# A minibinder against the bS18 alanine N-acetyltransferase

The target was the gammaproteobacterial enzyme that acetylates the N-terminal alanine of ribosomal protein bS18. The site lay mainly across its β-strands and adjoining loops, where acidic side chains sat among aromatic and aliphatic ones.

Target sequence: MSVERLSHEALDRVLALEAESSPYCWSRADWQSSLKSDDCFELLNEGQTMAVVAFSVVFDEANLLNIAVPVQAQRRGYARQLLQYCLNHYANNGIKHCFLEVRRSNAAAIALYEKLGFSVIGERKNYYPVTGGREDALVYICRLQQGESEDA

Starting binder, 85 residues: MLKLSPRTKEVLFKSPEARFIYSILVRGVRGGNLSKEELLEIIEDELKGRESESMGEEGRRAKEKDPKGFRKLFKILREELKKQQ

Predicted structure:
């Protein structure tokens, strides 16, 4: 397995992958902009994309904007692997914190982020659009430590 | 679209709280949950002393920890956003 950066040429592949992962997909314009301007990565297993992620980096802070795992690859630890790689990468490159928002209802994602060392720091009422209304977000932080070794 | 101008970079370099607040705005705008017009409204309200729910509790805590950095950041962003329109 390997992690590679996504380029603008990956747009159609990423759109197809996310369409199979979530009802809350980014638009074509969102992905096009992100692939141009953000840090976007994919996790590859034997040449097949198992997960994609987009981050925005501002000084020493990373912001997880989106992560997607196609339904056929879900629940196999691919999101965790990709995120762990990116967090280690950022820690080794001077990034001090990573932030994200997650739907309050997304228990699986919340559990994943907490296992990766994220902790809740707040909430945003009615942040996410949903069918028939809006849903709250929880705000999470992970403090990054430079990965000098595998010390616990 | 938010741009990381030299003036903005200078504030963010000096203030971790300003970085945190800026990242809140970036996630809102980049995530499609906040239009440029809504962003300008948030900025104007906050500079007038009206708390915005869009900042959340964590944003309010960062503002309280460095109110000077907060105001400097928002004044710069207001100027820059108005020039784009």
């Amino acid at each position: 397995m390997s992690v590679e950066r996504l380029s603008h040429e990956a747009l159609d592949r990423v759109l197809a992958l996310e369409a199979e992962s979530s009802p809350y997909c980014w638009s074509r314009a969102d992905w096009q902009s992100s692939l141009k301007s953000d840090d976007c990565f994919e996790l590859l297993n034997e040449g097949q994309t198992m997960a994609v992620v987009a981050f925005s980096v501002v000084f020493d802070e990373a912001n997880l904007l989106n992560i997607a795992v196609p339904v056929q690859a879900q629940r196999r630890g691919y999101a965790r692997q990709l995120l762990q790689y990116c967090l280690n990468h950022y820690a080794n490159n001077g990034i001090k914190h990573c932030f994200l928002e997650v739907r309050r209802s997304n228990a699986a994602a919340i559990a994943l982020y907490e296992k990766l060392g994220f902790s809740v720091i707040g909430e945003r009422k009615n942040y996410y659009p949903v069918t028939g209304g809006r849903e709250d977000a929880l705000v999470y932080i992970c403090r990054l430590q430079q990965g000098e070794s595998e010390d616990a | 679209m938010l741009k990381l101008s030299p003036r903005t970079k200078e504030v963010l370099f000096k203030s971790p709280e300003a970085r945190f607040i800026y990242s809140i705005l970036v996630r809102g705008v980049r995530g499609g949950n906040l239009s440029k017009e809504e962003l300008l409204e948030i900025i104007e309200d906050e500079l007038k002393g009206r708390e915005s729910e869009s900042m959340g509790e964590e944003g309010r805590r960062a503002k309280e920890k460095d109110p000077k950095g907060f105001r400097k950041l928002f004044k710069i962003l207001r100027e820059e956003l108005k020039k784009q329109q």

All structures here were predicted, and each verdict on binding was computed from the modelled interface rather than measured.

## Helix 1 and the region leading into helix 4

The first mutant carried F13K in binder helix 1, where the phenylalanine had rested against target F59. With F13K in place, the binder was predicted to outperform the starting design, and it became the running best. K13 still lay against F59, so the contacts did not explain the gain. The position may simply have suited a flexible, polar side chain.

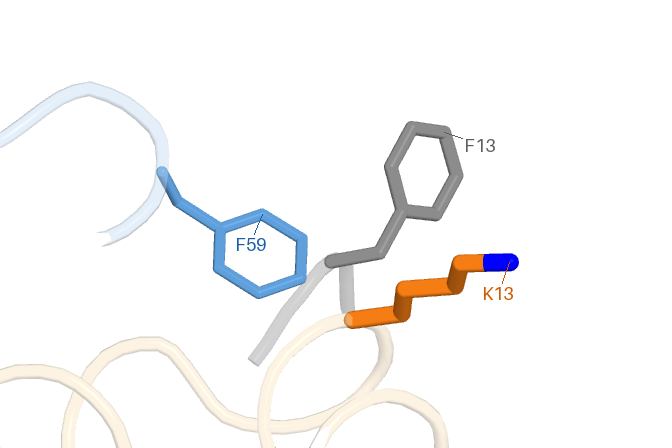
F13K beside target F59, with the old side chain in gray, the new one in orange and the target in blue. The close-ups each come from a single predicted structure, whose polar contacts are dashed; the text goes by what most predictions agree on, which may be fewer bonds.

S54F changed the binder loop before helix 4, where the serine had made a backbone hydrogen bond to target R124. Predicted binding strengthened when it was applied, and the replacement was kept. F54 retained that bond and also leaned on target Y127, probably burying aromatic surface that serine was too small to cover.

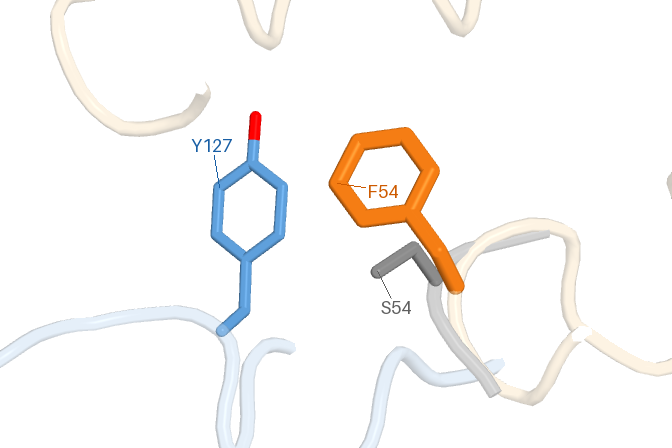
S54F beside target Y127.

G59L replaced a glycine in binder helix 4 that had no consistent contact with the target. The takeaway was that predicted binding deteriorated sharply, so G59 stayed. The mutant could not be placed reliably on the target. My guess is that leucine did not fit the available space and disturbed the binder's own packing or its approach to the site.

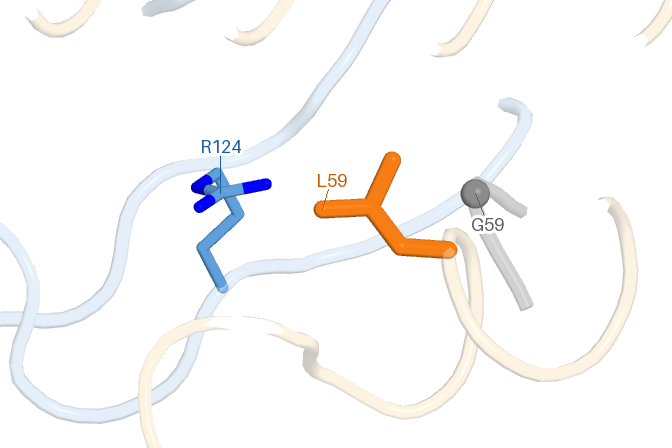
G59L with target R124.

F54E put a carboxylate where the binder's ring had met target Y127. Under this replacement, modelled affinity went down, and F54 was retained. E54 kept the backbone hydrogen bond to target R124 but no longer reached Y127, and binder M55 lost its own backbone bond to R124. A nearby arginine was apparently not enough to make an acid worth more than the aromatic contact.

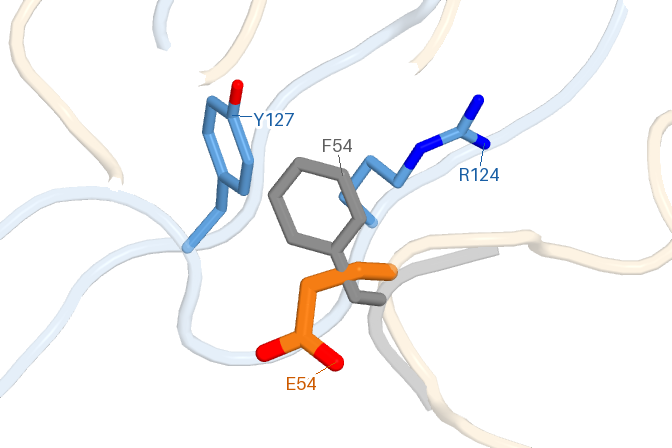
F54E with target R124 and Y127.

## Helix 2 and its flanking contacts

F20Y added a hydroxyl to a ring in binder helix 2 that sat against target F99 and I121. The computed binding call was a loss, and F20 stayed. Y20 still touched F99 but had left I121. A hydroxyl is costly to bury without a partner, which may have shifted the ring on this nonpolar patch.

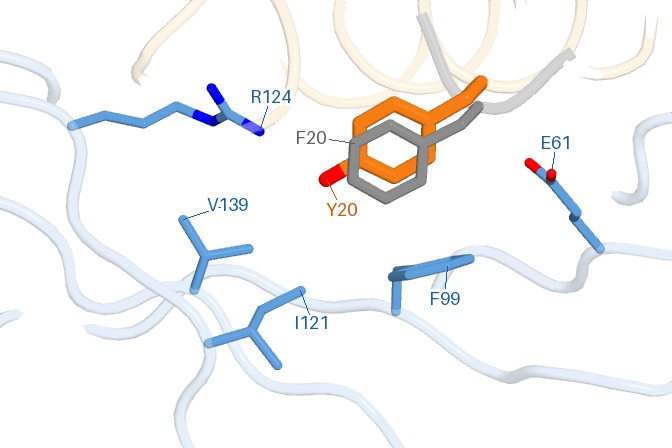
F20Y among target E61, F99, I121, R124 and V139.

The next mutant combined G31R and F54G. Binder G31, at the end of helix 2, had made a backbone hydrogen bond to target W26, while F54 had engaged target R124 and Y127. With both in place, the binder was predicted to underperform the running best by a wide margin, and neither was kept. R31 hydrogen-bonded to the backbone of target L64 and E101, whereas G54 only grazed R124. Losing the ring plausibly hurt, but the effects of the two replacements could not be separated.

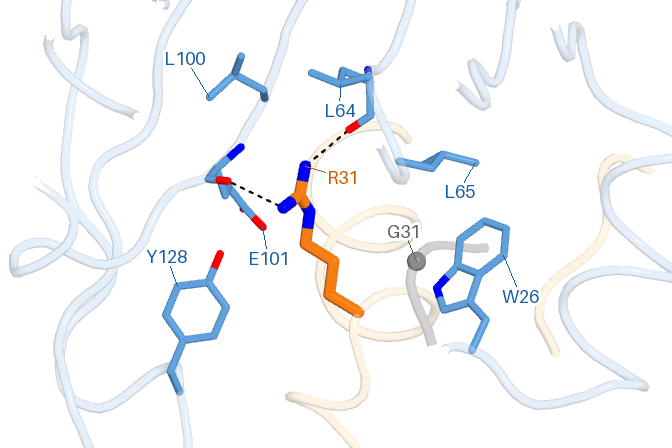
G31R among target W26, L64, L65, L100, E101 and Y128.

K13E reversed the charge of the binder lysine lying against target F59. When it was applied, predicted binding persisted essentially unchanged, and the running best kept K13. E13 also touched F59, although binder G31 lost its backbone bond to target W26. Since either charge served, the earlier gain at position 13 probably did not depend on a positive charge.

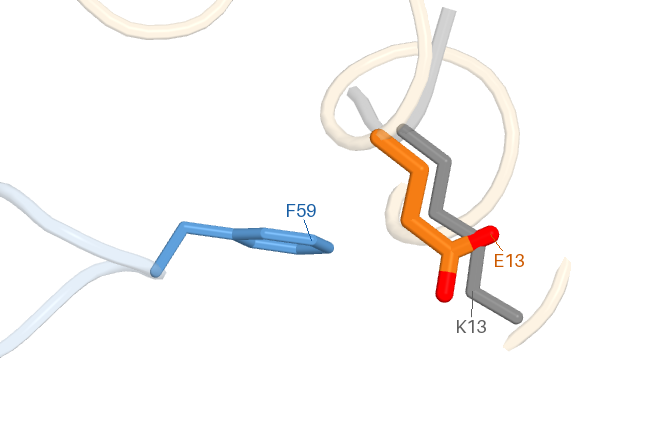
K13E beside target F59.

R30Y replaced a helix 2 arginine that formed a salt bridge with target D38 and lay along target L65. Here modelled binding deteriorated, so R30 stayed. The tyrosine preserved the L65 contact but could not supply the salt bridge, suggesting that charge pairing was an important part of this position's contribution.

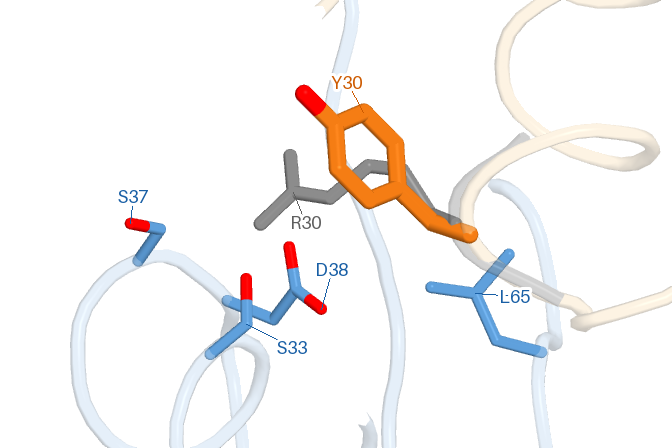
R30Y with target S33, S37, D38 and L65.

R19N was then paired with R30Y. Binder R19, also in helix 2, had formed a salt bridge with target D60 and touched F59 and E61, while binder R30 had engaged D38 and L65. Under the pair, expected affinity fell steeply, and both arginines were retained. No dependable binding arrangement emerged. The loss exceeded that from R30Y alone, which suggested a further cost from R19N, perhaps because the helix could now pair with neither aspartate.

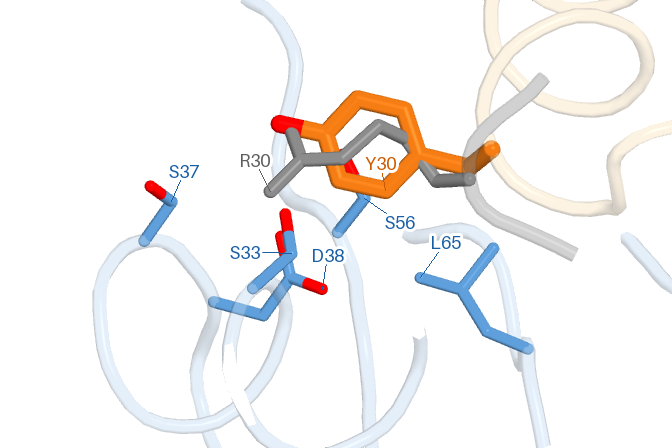
R30Y with target S33, S37, D38, S56 and L65.

## The binder's loops and the end of helix 2

N33G and M55G removed side chains from two binder loops. N33 had rested on target Y127 and Y128, and M55 had made a backbone hydrogen bond to target R124. The computed call was a large loss, and the mutant was set aside. Neither glycine held a lasting contact, and binder G31 lost its bond to target W26. Lost packing and floppier loops could both have contributed, though neither replacement was tested alone.

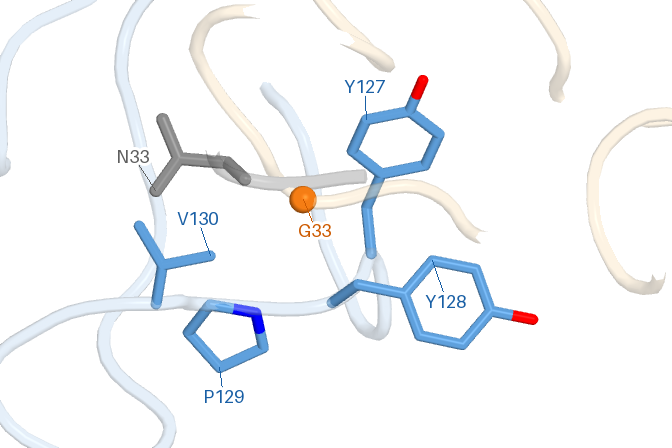
N33G with target Y127, Y128, P129 and V130.

L4M and G31K also came together. Binder L4, in the N-terminal loop, had only brushed target F59, and G31 had its backbone bond to target W26. With these in place, the binder was predicted to outperform the running best, and both were carried forward. M4 settled against target V58 and F59. K31 gave up the W26 bond, hydrogen-bonded to the backbone of target L64 and E101, and lay against L65, E101, Y127 and Y128.

Its neighbours adjusted too. Binder R27 and G32 gained backbone hydrogen bonds to target Y127 and R134, respectively, and binder N33 moved from the two tyrosines to target P129. Lysine seemed well suited to this recess, with methylenes to line the walls and an amine to reach backbone carbonyls, but the gain belonged to the pair of replacements.

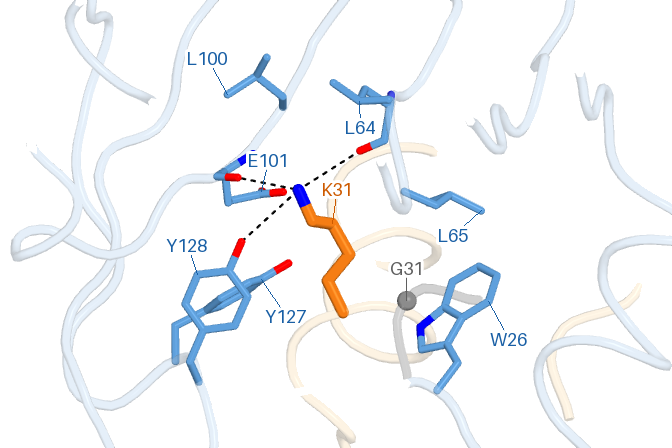
G31K among target W26, L64, L65, L100, E101, Y127 and Y128.

K31R exchanged that lysine, held among target L64, L65, E101 and the tyrosines, for a larger cation. When it was applied, predicted binding weakened, so K31 stayed. R31 hydrogen-bonded to Y128 and to the backbone of L65 and E101, but lacked the lysine's packing. The broad, flat guanidinium group probably fitted the recess less well despite carrying the same charge.

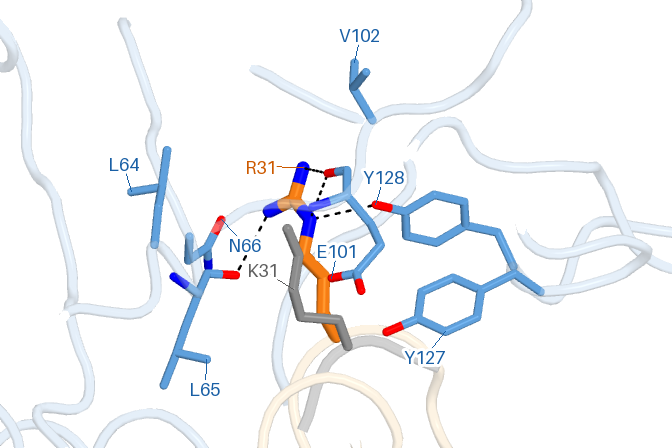
K31R among target L64, L65, N66, E101, V102, Y127 and Y128.

## Around target R124 and F59

G59L was tried again, now alongside M4 and K31, with the binder glycine still making no regular target contact. The takeaway was once more a severe deterioration in predicted binding, and G59 remained. Again the complex could not be modelled with confidence. The same result in both backgrounds supported the idea that this position had little room for a bulky side chain.

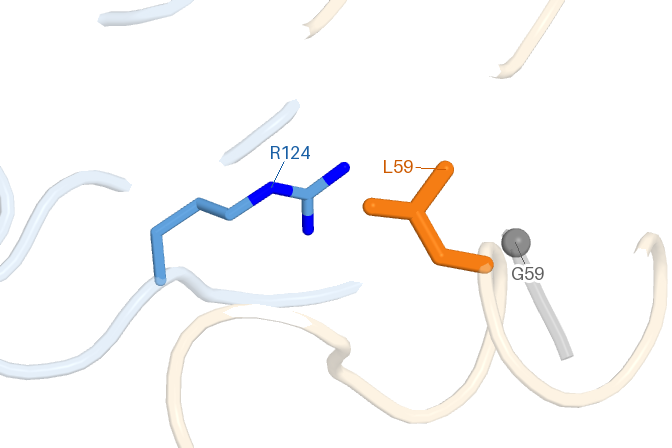
G59L shown with target R124.

I24A shortened a helix 2 side chain that only skimmed target R124. Under this replacement, computed affinity dropped, and I24 was kept. A24 skimmed R124 much as before, but contacts shifted elsewhere. Binder R27 lost its backbone bond to target Y127, and binder K31 lost both its bond to L64 and its packing against Y127. New contacts from binder N33 to Y127 and F54 to R124 did not compensate. I suspect the isoleucine helped hold its neighbours in position.

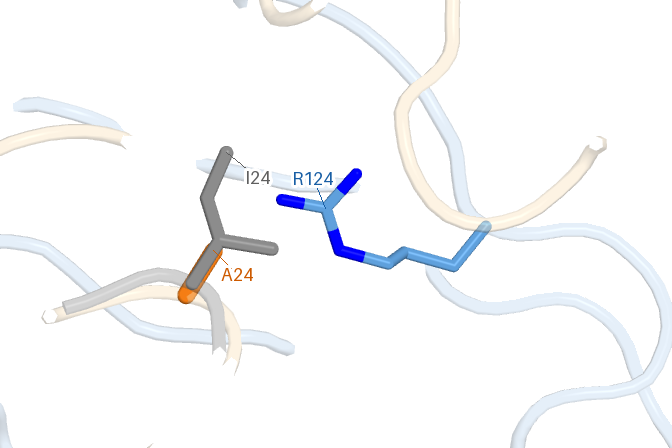
I24A beside target R124.

L12A trimmed a helix 1 leucine that pressed against target F59. The predicted binding call was a heavy loss, so L12 stayed. Alanine scarcely reached F59, and binder F20 lost a backbone hydrogen bond to target E61. The leucine's bulk probably both covered the exposed ring and helped seat helix 2.

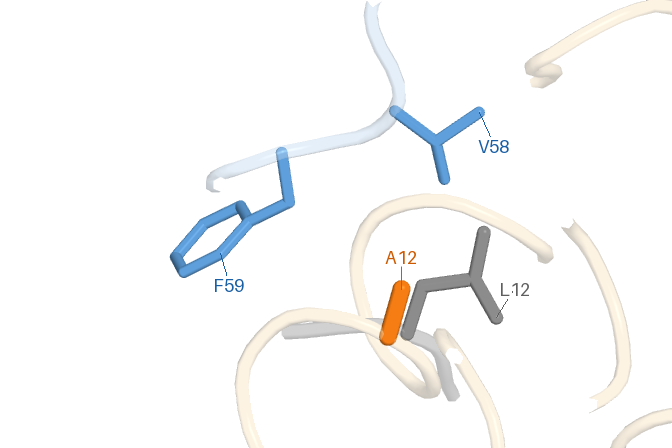
L12A with target V58 and F59.

K13R and R27K made two charge-preserving swaps. Binder K13 had touched target F59. Binder R27, in helix 2, had formed a salt bridge with target E101, hydrogen-bonded to N63, lain against F99 and made a backbone bond to Y127, all while close to the like charge of R124. With both swaps in place, the binder was predicted to fall far short of the running best, and neither was kept. There was no trustworthy complex to inspect. R27K seemed the likelier cause, since lysine cannot reproduce arginine's hydrogen-bonding geometry and position 13 had tolerated charge reversal, but no mutant isolated it.

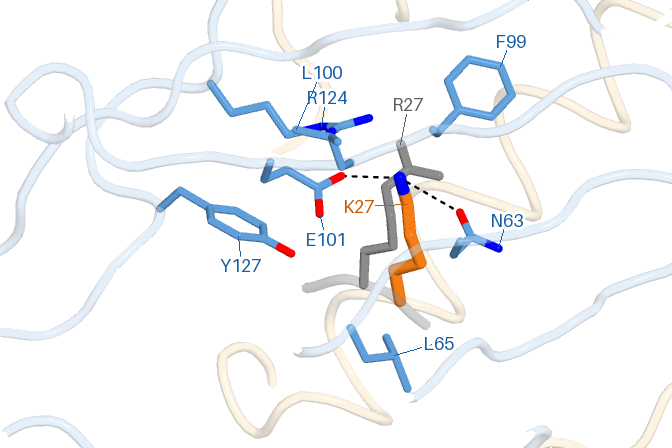
R27K among target N63, L65, F99, L100, E101, R124 and Y127.

F54D placed a short acid in the binder loop where the ring rested on target Y127. When it was applied, modelled binding weakened greatly, and F54 stayed. D54 made only glancing contact with target R124. Binder G28 and G32 lost their backbone bonds to target Y127 and R134, respectively, and binder K31 lost its bond to L64. The ring may therefore have steadied the target's tyrosine-bearing loop against the end of helix 2.

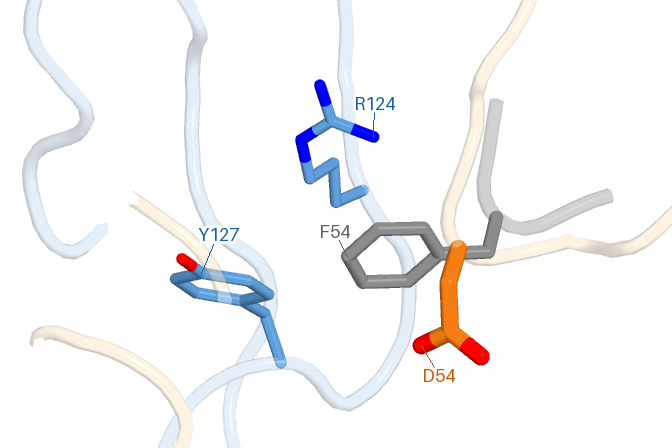
F54D with target R124 and Y127.

## The whole interface

The best design in the series carried L4M, F13K, G31K and S54F. It ranked far above the start in predicted binding, and its interface was modelled with confidence.

Final sequence: MLKMSPRTKEVLKKSPEARFIYSILVRGVRKGNLSKEELLEIIEDELKGRESEFMGEEGRRAKEKDPKGFRKLFKILREELKKQQ

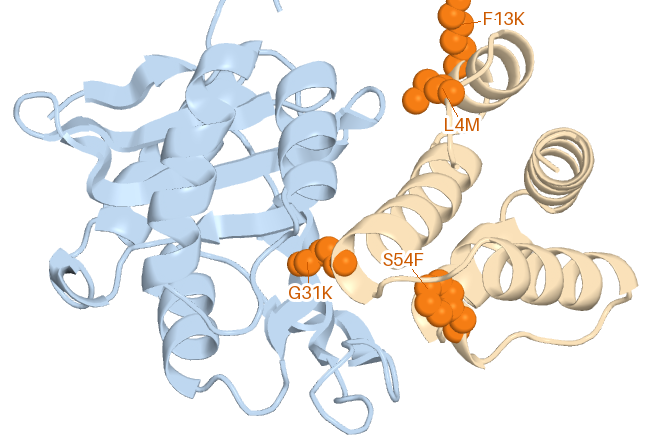
The final complex, with the target in pale blue, the binder in pale orange and the side chains that differ from the start as orange spheres.

The predictions favored a basic helix 2 laid across the target's acidic residues, with binder R19, R27 and R30 paired to target D60, E101 and D38, and binder S23 hydrogen-bonded to E61 and N63. They preferred phenylalanine to tyrosine at binder position 20, against target F99, and lysine to arginine at position 31, in the recess by L64 and E101.

On either flank they favored hydrophobic cover: leucine at binder position 12 against target F59, and phenylalanine at 54 against Y127. Methionine at 4 extended the F59 patch, though its separate contribution was unknown, and position 13 accepted a long side chain of either charge. They argued against an acid at 54, tyrosine at 30, alanine at 12 or 24, glycines together at 33 and 55, and leucine in place of G59, even though that glycine had no settled contact with the target.